# Mutating an antibody against major sperm protein

The target is major sperm protein isoform alpha, from Rhabditida nematodes.

Target sequence: MAQSVPPGDINTQPSQKIVFNAPYDDKHTYHIKITNAGGRRIGWAIKTTNMRRLSVDPPCGVLDPKEKVLMAVSCDTFNAATEDLNNDRITIEWTNTPDGAAKQFRREWFQGDGMVRRKNLPIEYNL

Starting antibody Fv: VH: QVQLVQSGAEVKKPGASVKVSCKASGYNFTDYFMHWVRQAPGQRPEWMGWIYAEDGLTKYSQKFQDRVNLTRDTSASTVFMELINLRFEDTAIYYCIRRHADNPWGQGTLVTVSS VL: EIVLTQSPLSLPVTLGQPASISCRSSQDLSDLAGQSYLNWFQQRPGQSPRRLIYKGSIRDSGVPDRFSGSGSGTDFTLRISRVEAEDIGVYYCMQSLTTEFTFGQGTRLEIK

Predicted structure:
Amino acid sequence: MAQSVPPGDINTQPSQKIVFNAPYDDKHTYHIKITNAGGRRIGWAIKTTNMRRLSVDPPCGVLDPKEKVLMAVSCDTFNAATEDLNNDRITIEWTNTPDGAAKQFRREWFQGDGMVRRKNLPIEYNL
Amino acid sequence: QVQLVQSGAEVKKPGASVKVSCKASGYNFTDYFMHWVRQAPGQRPEWMGWIYAEDGLTKYSQKFQDRVNLTRDTSASTVFMELINLRFEDTAIYYCIRRHADNPWGQGTLVTVSS
Amino acid sequence: EIVLTQSPLSLPVTLGQPASISCRSSQDLSDLAGQSYLNWFQQRPGQSPRRLIYKGSIRDSGVPDRFSGSGSGTDFTLRISRVEAEDIGVYYCMQSLTTEFTFGQGTRLEIK
Repeated sequence: MAQSVPPGDINTQPSQKIVFNAPYDDKHTYHIKITNAGGRRIGWAIKTTNMRRLSVDPPCGVLDPKEKVLMAVSCDTFNAATEDLNNDRITIEWTNTPDGAAKQFRREWFQGDGMVRRKNLPIEYNL
Repeated sequence: QVQLVQSGAEVKKPGASVKVSCKASGYNFTDYFMHWVRQAPGQRPEWMGWIYAEDGLTKYSQKFQDRVNLTRDTSASTVFMELINLRFEDTAIYYCIRRHADNPWGQGTLVTVSS
Repeated sequence: EIVLTQSPLSLPVTLGQPASISCRSSQDLSDLAGQSYLNWFQQRPGQSPRRLIYKGSIRDSGVPDRFSGSGSGTDFTLRISRVEAEDIGVYYCMQSLTTEFTFGQGTRLEIK
């Protein structure tokens, strides 16, 4: 049984929320800079609450200490008058990579006994 | 609407260098990565590297890291790809591609290396 | 590095007949939600590549419905239900799971 060490911190820019602005009759893209602020290589991945409206690119990756990635969050067109604007978010998940692993994302890293940390970035839709 | 407009075709001799420009419009230039790929005749497109427009951070493929340099001029919304010590096998069409969303491509720049 | 292997590399077809192109990845291209980050591009003679399909099966805007993508994980297929003359060109698969782009060798589609 491997001893699980918690992953270090990440920093995100923006740190609090993602804001999209009206009108929503055209696609919008906003970018999140994710930085590995810890001392170990991490695997990271994104989950979204609304996979029809929201998409991300890239959806996952590997970051060495101090390394960064720009991750795009896109919002497709939708009818703001009829659809729920509350409770959308992206969730950044990350975990330490196994010792000796190649620098390529593997979803198995999130399925084992290792600790997974999470950070939510709520989506705000200005009208 | 996003447009990536590249500089015109170049003819170079072996040992020379080439610098290809890619001028972006229709989006916030500093928020995106710009990728460069090339396509030699009859070959698959081949990734060369990317540059992050905000801070100039780059990553290069192992094959090109000793010969390629990516830079940008944020005031002109333009990315530059420089390839040095040209060889005959560097004859290709070079493309810039904005990463994220719909991945628009520039129109391509033919670089011909000949004696 | 992720390697994409296409088959066949050359595909002669008769107009109006279906065509299928296969792409195999050396690694699983899925995110945690099971979405596959495999794209299909069409390159007509003398043109830059145009994306047809993303996330394995979603058609880009303006792409005719005779094009479809299927598969997941490591094995993917592009299908043209009825080949038309304008479909002549080279078709590439490309992965976008990572921050680097990786392309297959291409499949040259031509009319018999």

The site is mostly strands and loops. The heavy chain sits over target T29, H31, D57 and L70, while the light chain reaches from P59 to K47, M51 and the helical residues R107 and F110. Numbering is sequential along each chain.

Nothing here was measured: every structure and every effect on binding is a model's prediction. Each mutant is built on, and compared with, the current lead, initially the starting antibody.

## Around target D57 and P59

Heavy A101 grazes target T29 and S74. Does A101P help or harm binding?

Prediction: It harms it. Proline reaches target K27, but neighbouring heavy H100 trades its hydrogen bond to target D57 for one to S74. The rigid ring may shift the loop unfavorably.

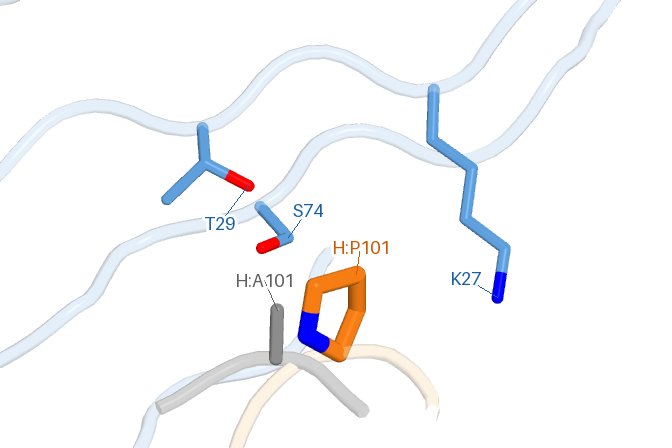
Heavy A101P near target K27, T29 and S74, with the old side chain gray, the new one orange and the target blue. Only one of the repeated predictions is pictured each time, with dashes for its possible hydrogen bonds; a bond that most other predictions lack is treated as absent in the text.

Heavy D31 brushes target H31, and light Y37 rests on target P59. How do heavy D31T and light Y37F together change binding?

Prediction: They erode it. Threonine only skims target H31 and L70, and phenylalanine still meets P59. The contacts explain little, and neither mutation can be singled out.

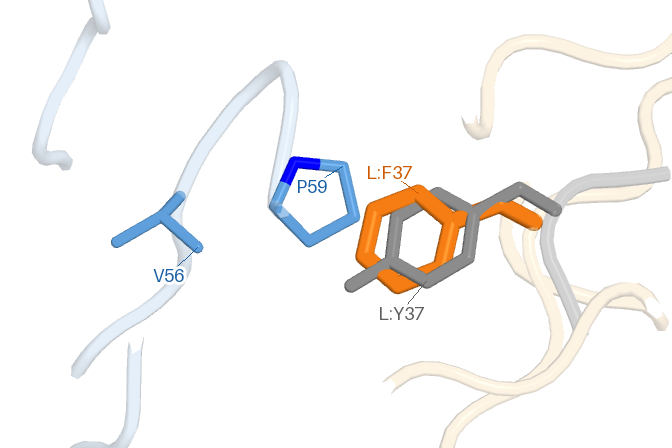
Light Y37F beside target V56 and P59.

Heavy R99 forms a salt bridge with target D57. Would you expect R99Q to destabilise the complex?

Prediction: Yes, severely. The model can no longer place the antibody reliably. Neutral glutamine cannot form a salt bridge, which suggests that this charge pair anchors the interface.

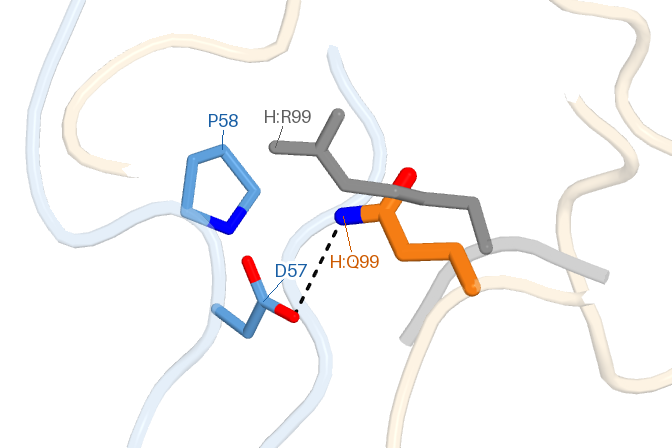
Heavy R99Q beside target D57 and P58.

Light S96 lies at the fringe of target D57 and P59. Is binding preserved with S96K?

Prediction: No, it is reduced. Lysine makes its own salt bridge to D57, while heavy Y32 loses contact with target T29. With heavy R99 already there, a second positive charge may crowd the site.

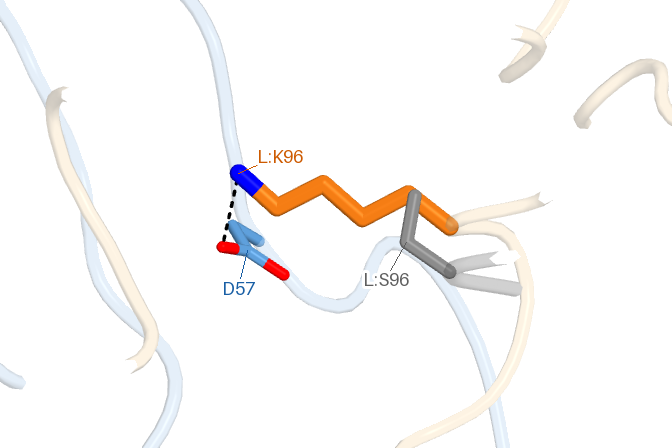
Light S96K beside target D57.

## The light loops and heavy position 32

Light A33, in CDR-L1, only just reaches target M51. Does A33L compromise binding?

Prediction: No, it strengthens it. Leucine lies against target K47 and M51, probably covering nonpolar surface that alanine leaves open. This mutant becomes the current lead.

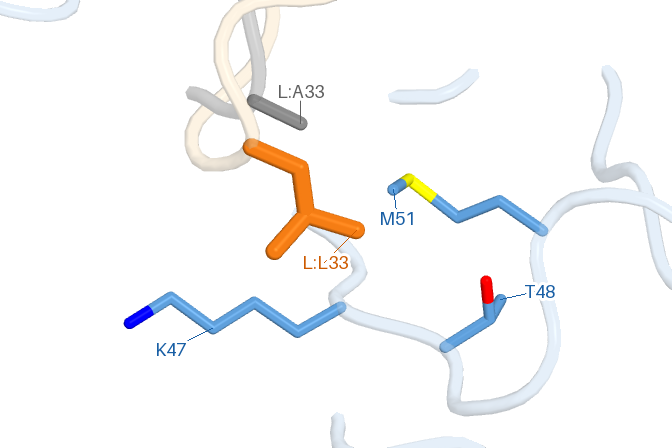
Light A33L among target K47, T48 and M51.

Light T98, in CDR-L3, grazes target P58. Does T98K help or harm binding?

Prediction: It harms it badly. Lysine merely brushes target Q104, and light E1 loses a backbone hydrogen bond to that residue. A long, charged side chain may fit poorly here, though these small changes hardly explain so large a drop.

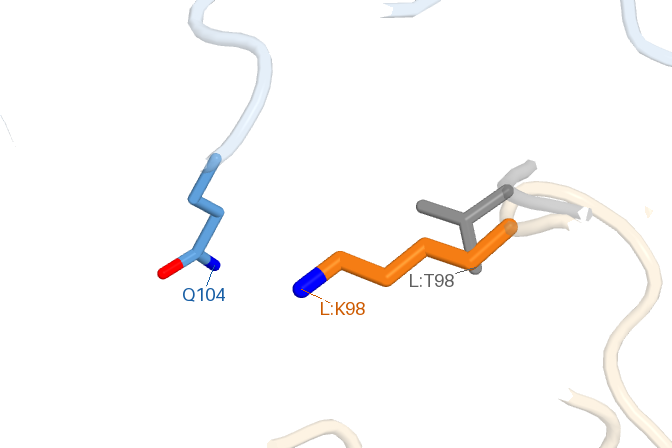
Light T98K near target Q104.

In the current lead, heavy Y32 makes only glancing contact with target T29 and H31. How does Y32N change binding?

Prediction: It leaves binding about as it is. Asparagine settles against H31, so the aromatic ring seems dispensable in this setting. The lead keeps tyrosine.

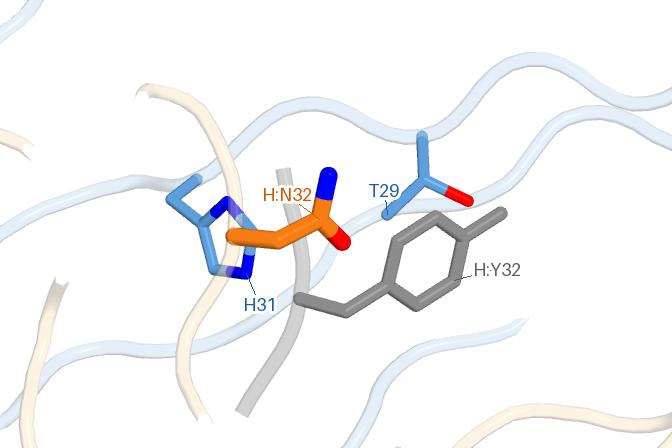
Heavy Y32N beside target T29 and H31.

Light L32 nestles against target A45, K47 and F110. Would you expect L32Q to destabilise the complex?

Prediction: Yes, greatly. Glutamine keeps those neighbours and even adds a hydrogen bond to target E93. That bond probably cannot repay the cost of taking a polar amide out of water and into a largely greasy pocket.

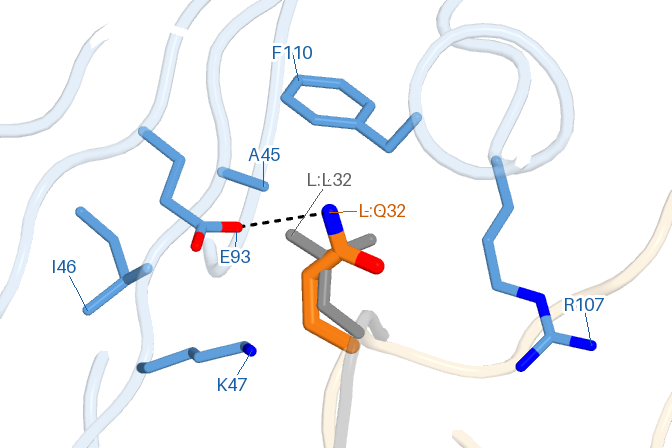
Light L32Q among target A45, I46, K47, E93, R107 and F110.

## The L70 and K47 patches

Heavy F33 and Y52 both lean on target H31 and L70. Is binding preserved with heavy F33K and Y52F together?

Prediction: It is preserved and improved. Lysine lies along L70 and hydrogen-bonds to its backbone, phenylalanine keeps the tyrosine's contacts, and heavy W50 joins in on L70. The new bond may help, but the credit belongs to the pair, and both enter the current lead.

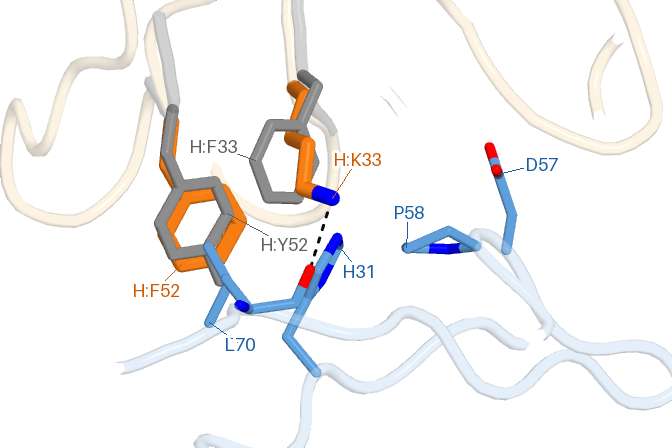
Heavy F33K and Y52F with target H31, D57, P58 and L70.

Light L33 now touches target K47, T48 and M51. Does L33Y compromise binding?

Prediction: Yes, heavily. Tyrosine stays on K47 but leaves T48 and M51 for I46 and a hydrogen bond to E93, while light L32 loses its hold on K47. The ring seems too bulky for the space leucine fills.

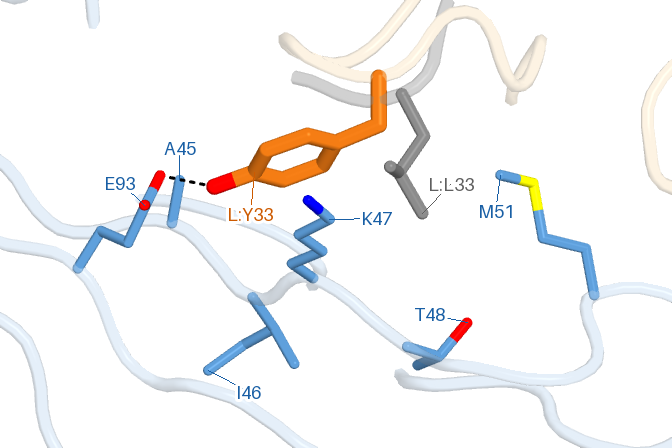
Light L33Y among target A45, I46, K47, T48, M51 and E93.

Heavy Y32 now rests on and hydrogen-bonds to target T29, while light L33 covers target K47, T48 and M51. Do heavy Y32L and light L33D together help or harm binding?

Prediction: They harm it. The new leucine finds no lasting contact. Aspartate stays against K47 and M51 and hydrogen-bonds to the T48 backbone. Losing the T29 contact, putting charge on a nonpolar patch, or both could be responsible.

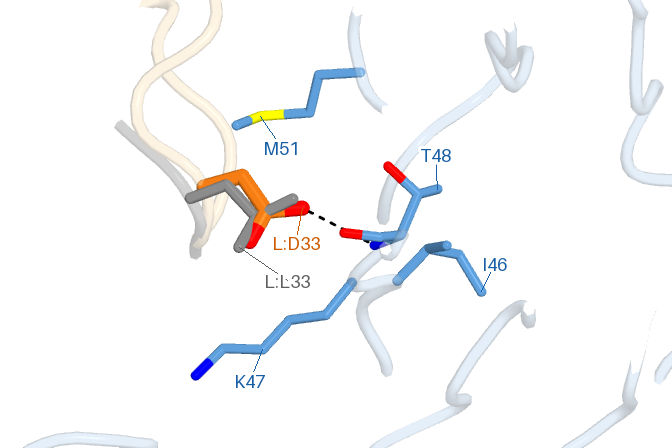
Light L33D among target I46, K47, T48 and M51.

Heavy K59, in CDR-H2, skims target E67. How does K59R change binding?

Prediction: It makes little difference. Arginine only brushes target E67 and K68, so this looks like a swap of like charges at the rim. The lead keeps lysine.

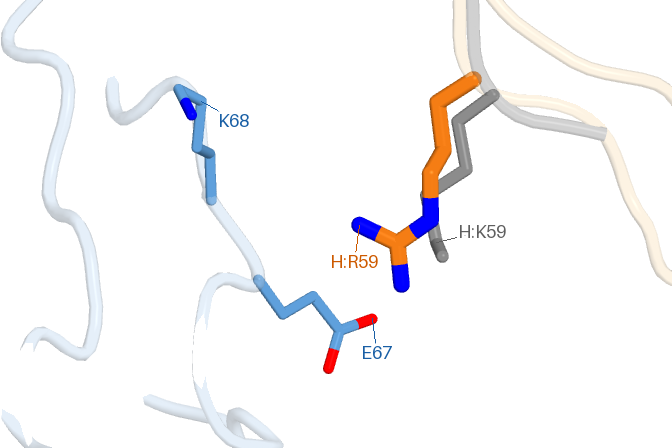
Heavy K59R near target E67 and K68.

Light L32 sits among target A45, K47, E93 and F110. Would you expect L32Y to destabilise the complex?

Prediction: Yes, drastically, and no dependable binding arrangement emerges. Taken with the glutamine mutant, this suggests a pocket that tolerates neither added polarity nor a large ring.

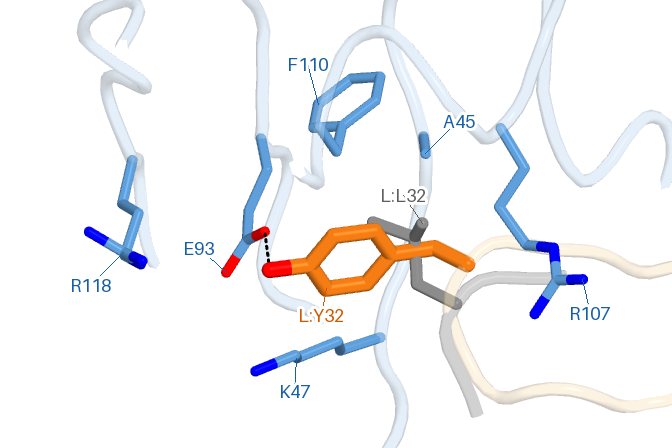
Light L32Y with target A45, K47, E93, R107, F110 and R118.

## CDR-H3 and its neighbours

Heavy H100 contacts target D57, A72 and S74, with a hydrogen bond to S74. Is binding preserved with H100M?

Prediction: Yes, and it improves. Methionine gives up the hydrogen bond but keeps all three neighbours and adds target S55 and V56. Light K55 also gains hydrogen bonds to target S55 and the M51 backbone. A flexible nonpolar chain probably follows the strand surface better than a ring does. This mutant becomes the current lead.

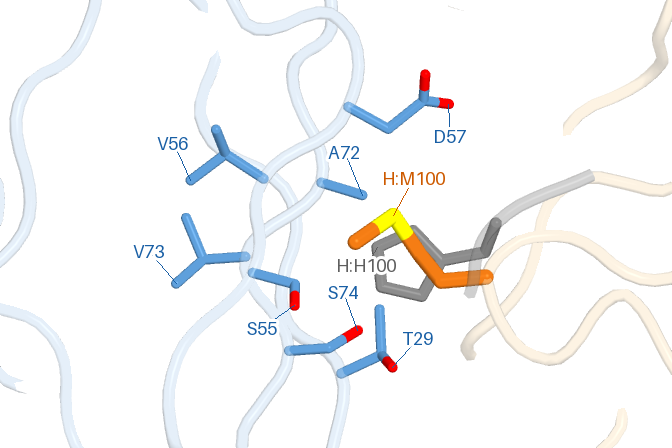
Heavy H100M with target T29, S55, V56, D57, A72, V73 and S74.

Heavy D31 hydrogen-bonds through its backbone to target H31, and heavy A101 now has no persistent contact. Do heavy D31E and A101P together compromise binding?

Prediction: No, binding is essentially intact. The backbone bond survives and proline meets target K27. Salt bridges appear from heavy D55 to target K33 and from heavy K59 to target E67, perhaps offset by heavy Y32 losing its bond to target T29 and heavy M100 leaving S74. Neither mutation is kept.

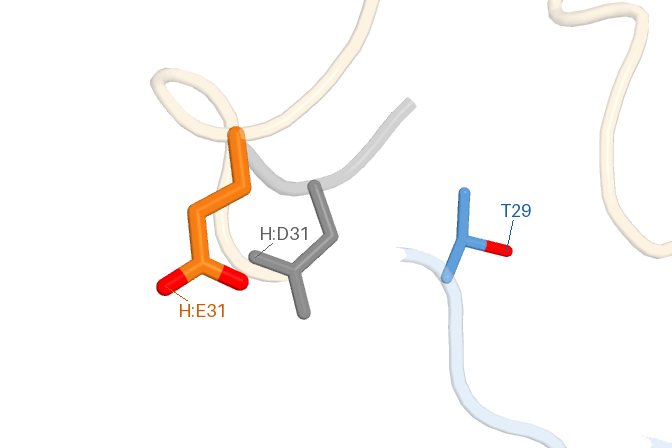
Heavy D31E near target T29.

Heavy A101 still sits clear of the target in the current lead. Does A101P alone help or harm binding?

Prediction: Neither, really. Proline again reaches target K27 and the same salt bridges form, but the T29 bond goes and heavy M100 slips off target V56 and S74. Proline's earlier cost may have depended on histidine at heavy position 100, though other residues have changed too. Alanine stays.

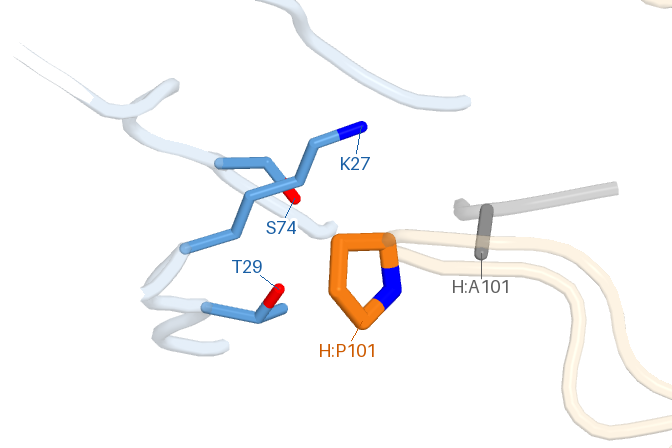
Heavy A101P near target K27, T29 and S74.

## What the target wants

The best design carries light A33L and heavy F33K, Y52F and H100M. It is predicted to bind far better than the starting antibody, with a confidently modelled interface.

Final antibody Fv: VH: QVQLVQSGAEVKKPGASVKVSCKASGYNFTDYKMHWVRQAPGQRPEWMGWIFAEDGLTKYSQKFQDRVNLTRDTSASTVFMELINLRFEDTAIYYCIRRMADNPWGQGTLVTVSS VL: EIVLTQSPLSLPVTLGQPASISCRSSQDLSDLLGQSYLNWFQQRPGQSPRRLIYKGSIRDSGVPDRFSGSGSGTDFTLRISRVEAEDIGVYYCMQSLTTEFTFGQGTRLEIK

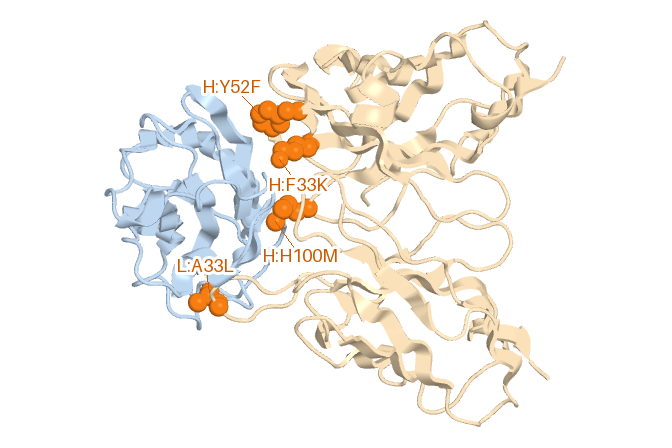
The whole final complex, with the target pale blue, the antibody pale orange and side chains that differ from the start as orange spheres.

The predictions favor arginine at heavy 99 to pair with target D57, and flexible, nonpolar methionine at heavy 100 across target S55 to D57, A72 and S74. Around target L70, they favor lysine at heavy 33 with phenylalanine at heavy 52, tested only as a pair. On the light chain, they favor two medium-sized aliphatic side chains: L32 against target A45, K47 and F110, and L33 against K47, T48 and M51.

They argue against removing the charge at heavy 99, lysine at light 96 or 98, tyrosine at light 32 or 33, and glutamine at light 32. An extra hydrogen bond or salt bridge is no guarantee of better predicted binding here, where a well-fitted nonpolar side chain often does more.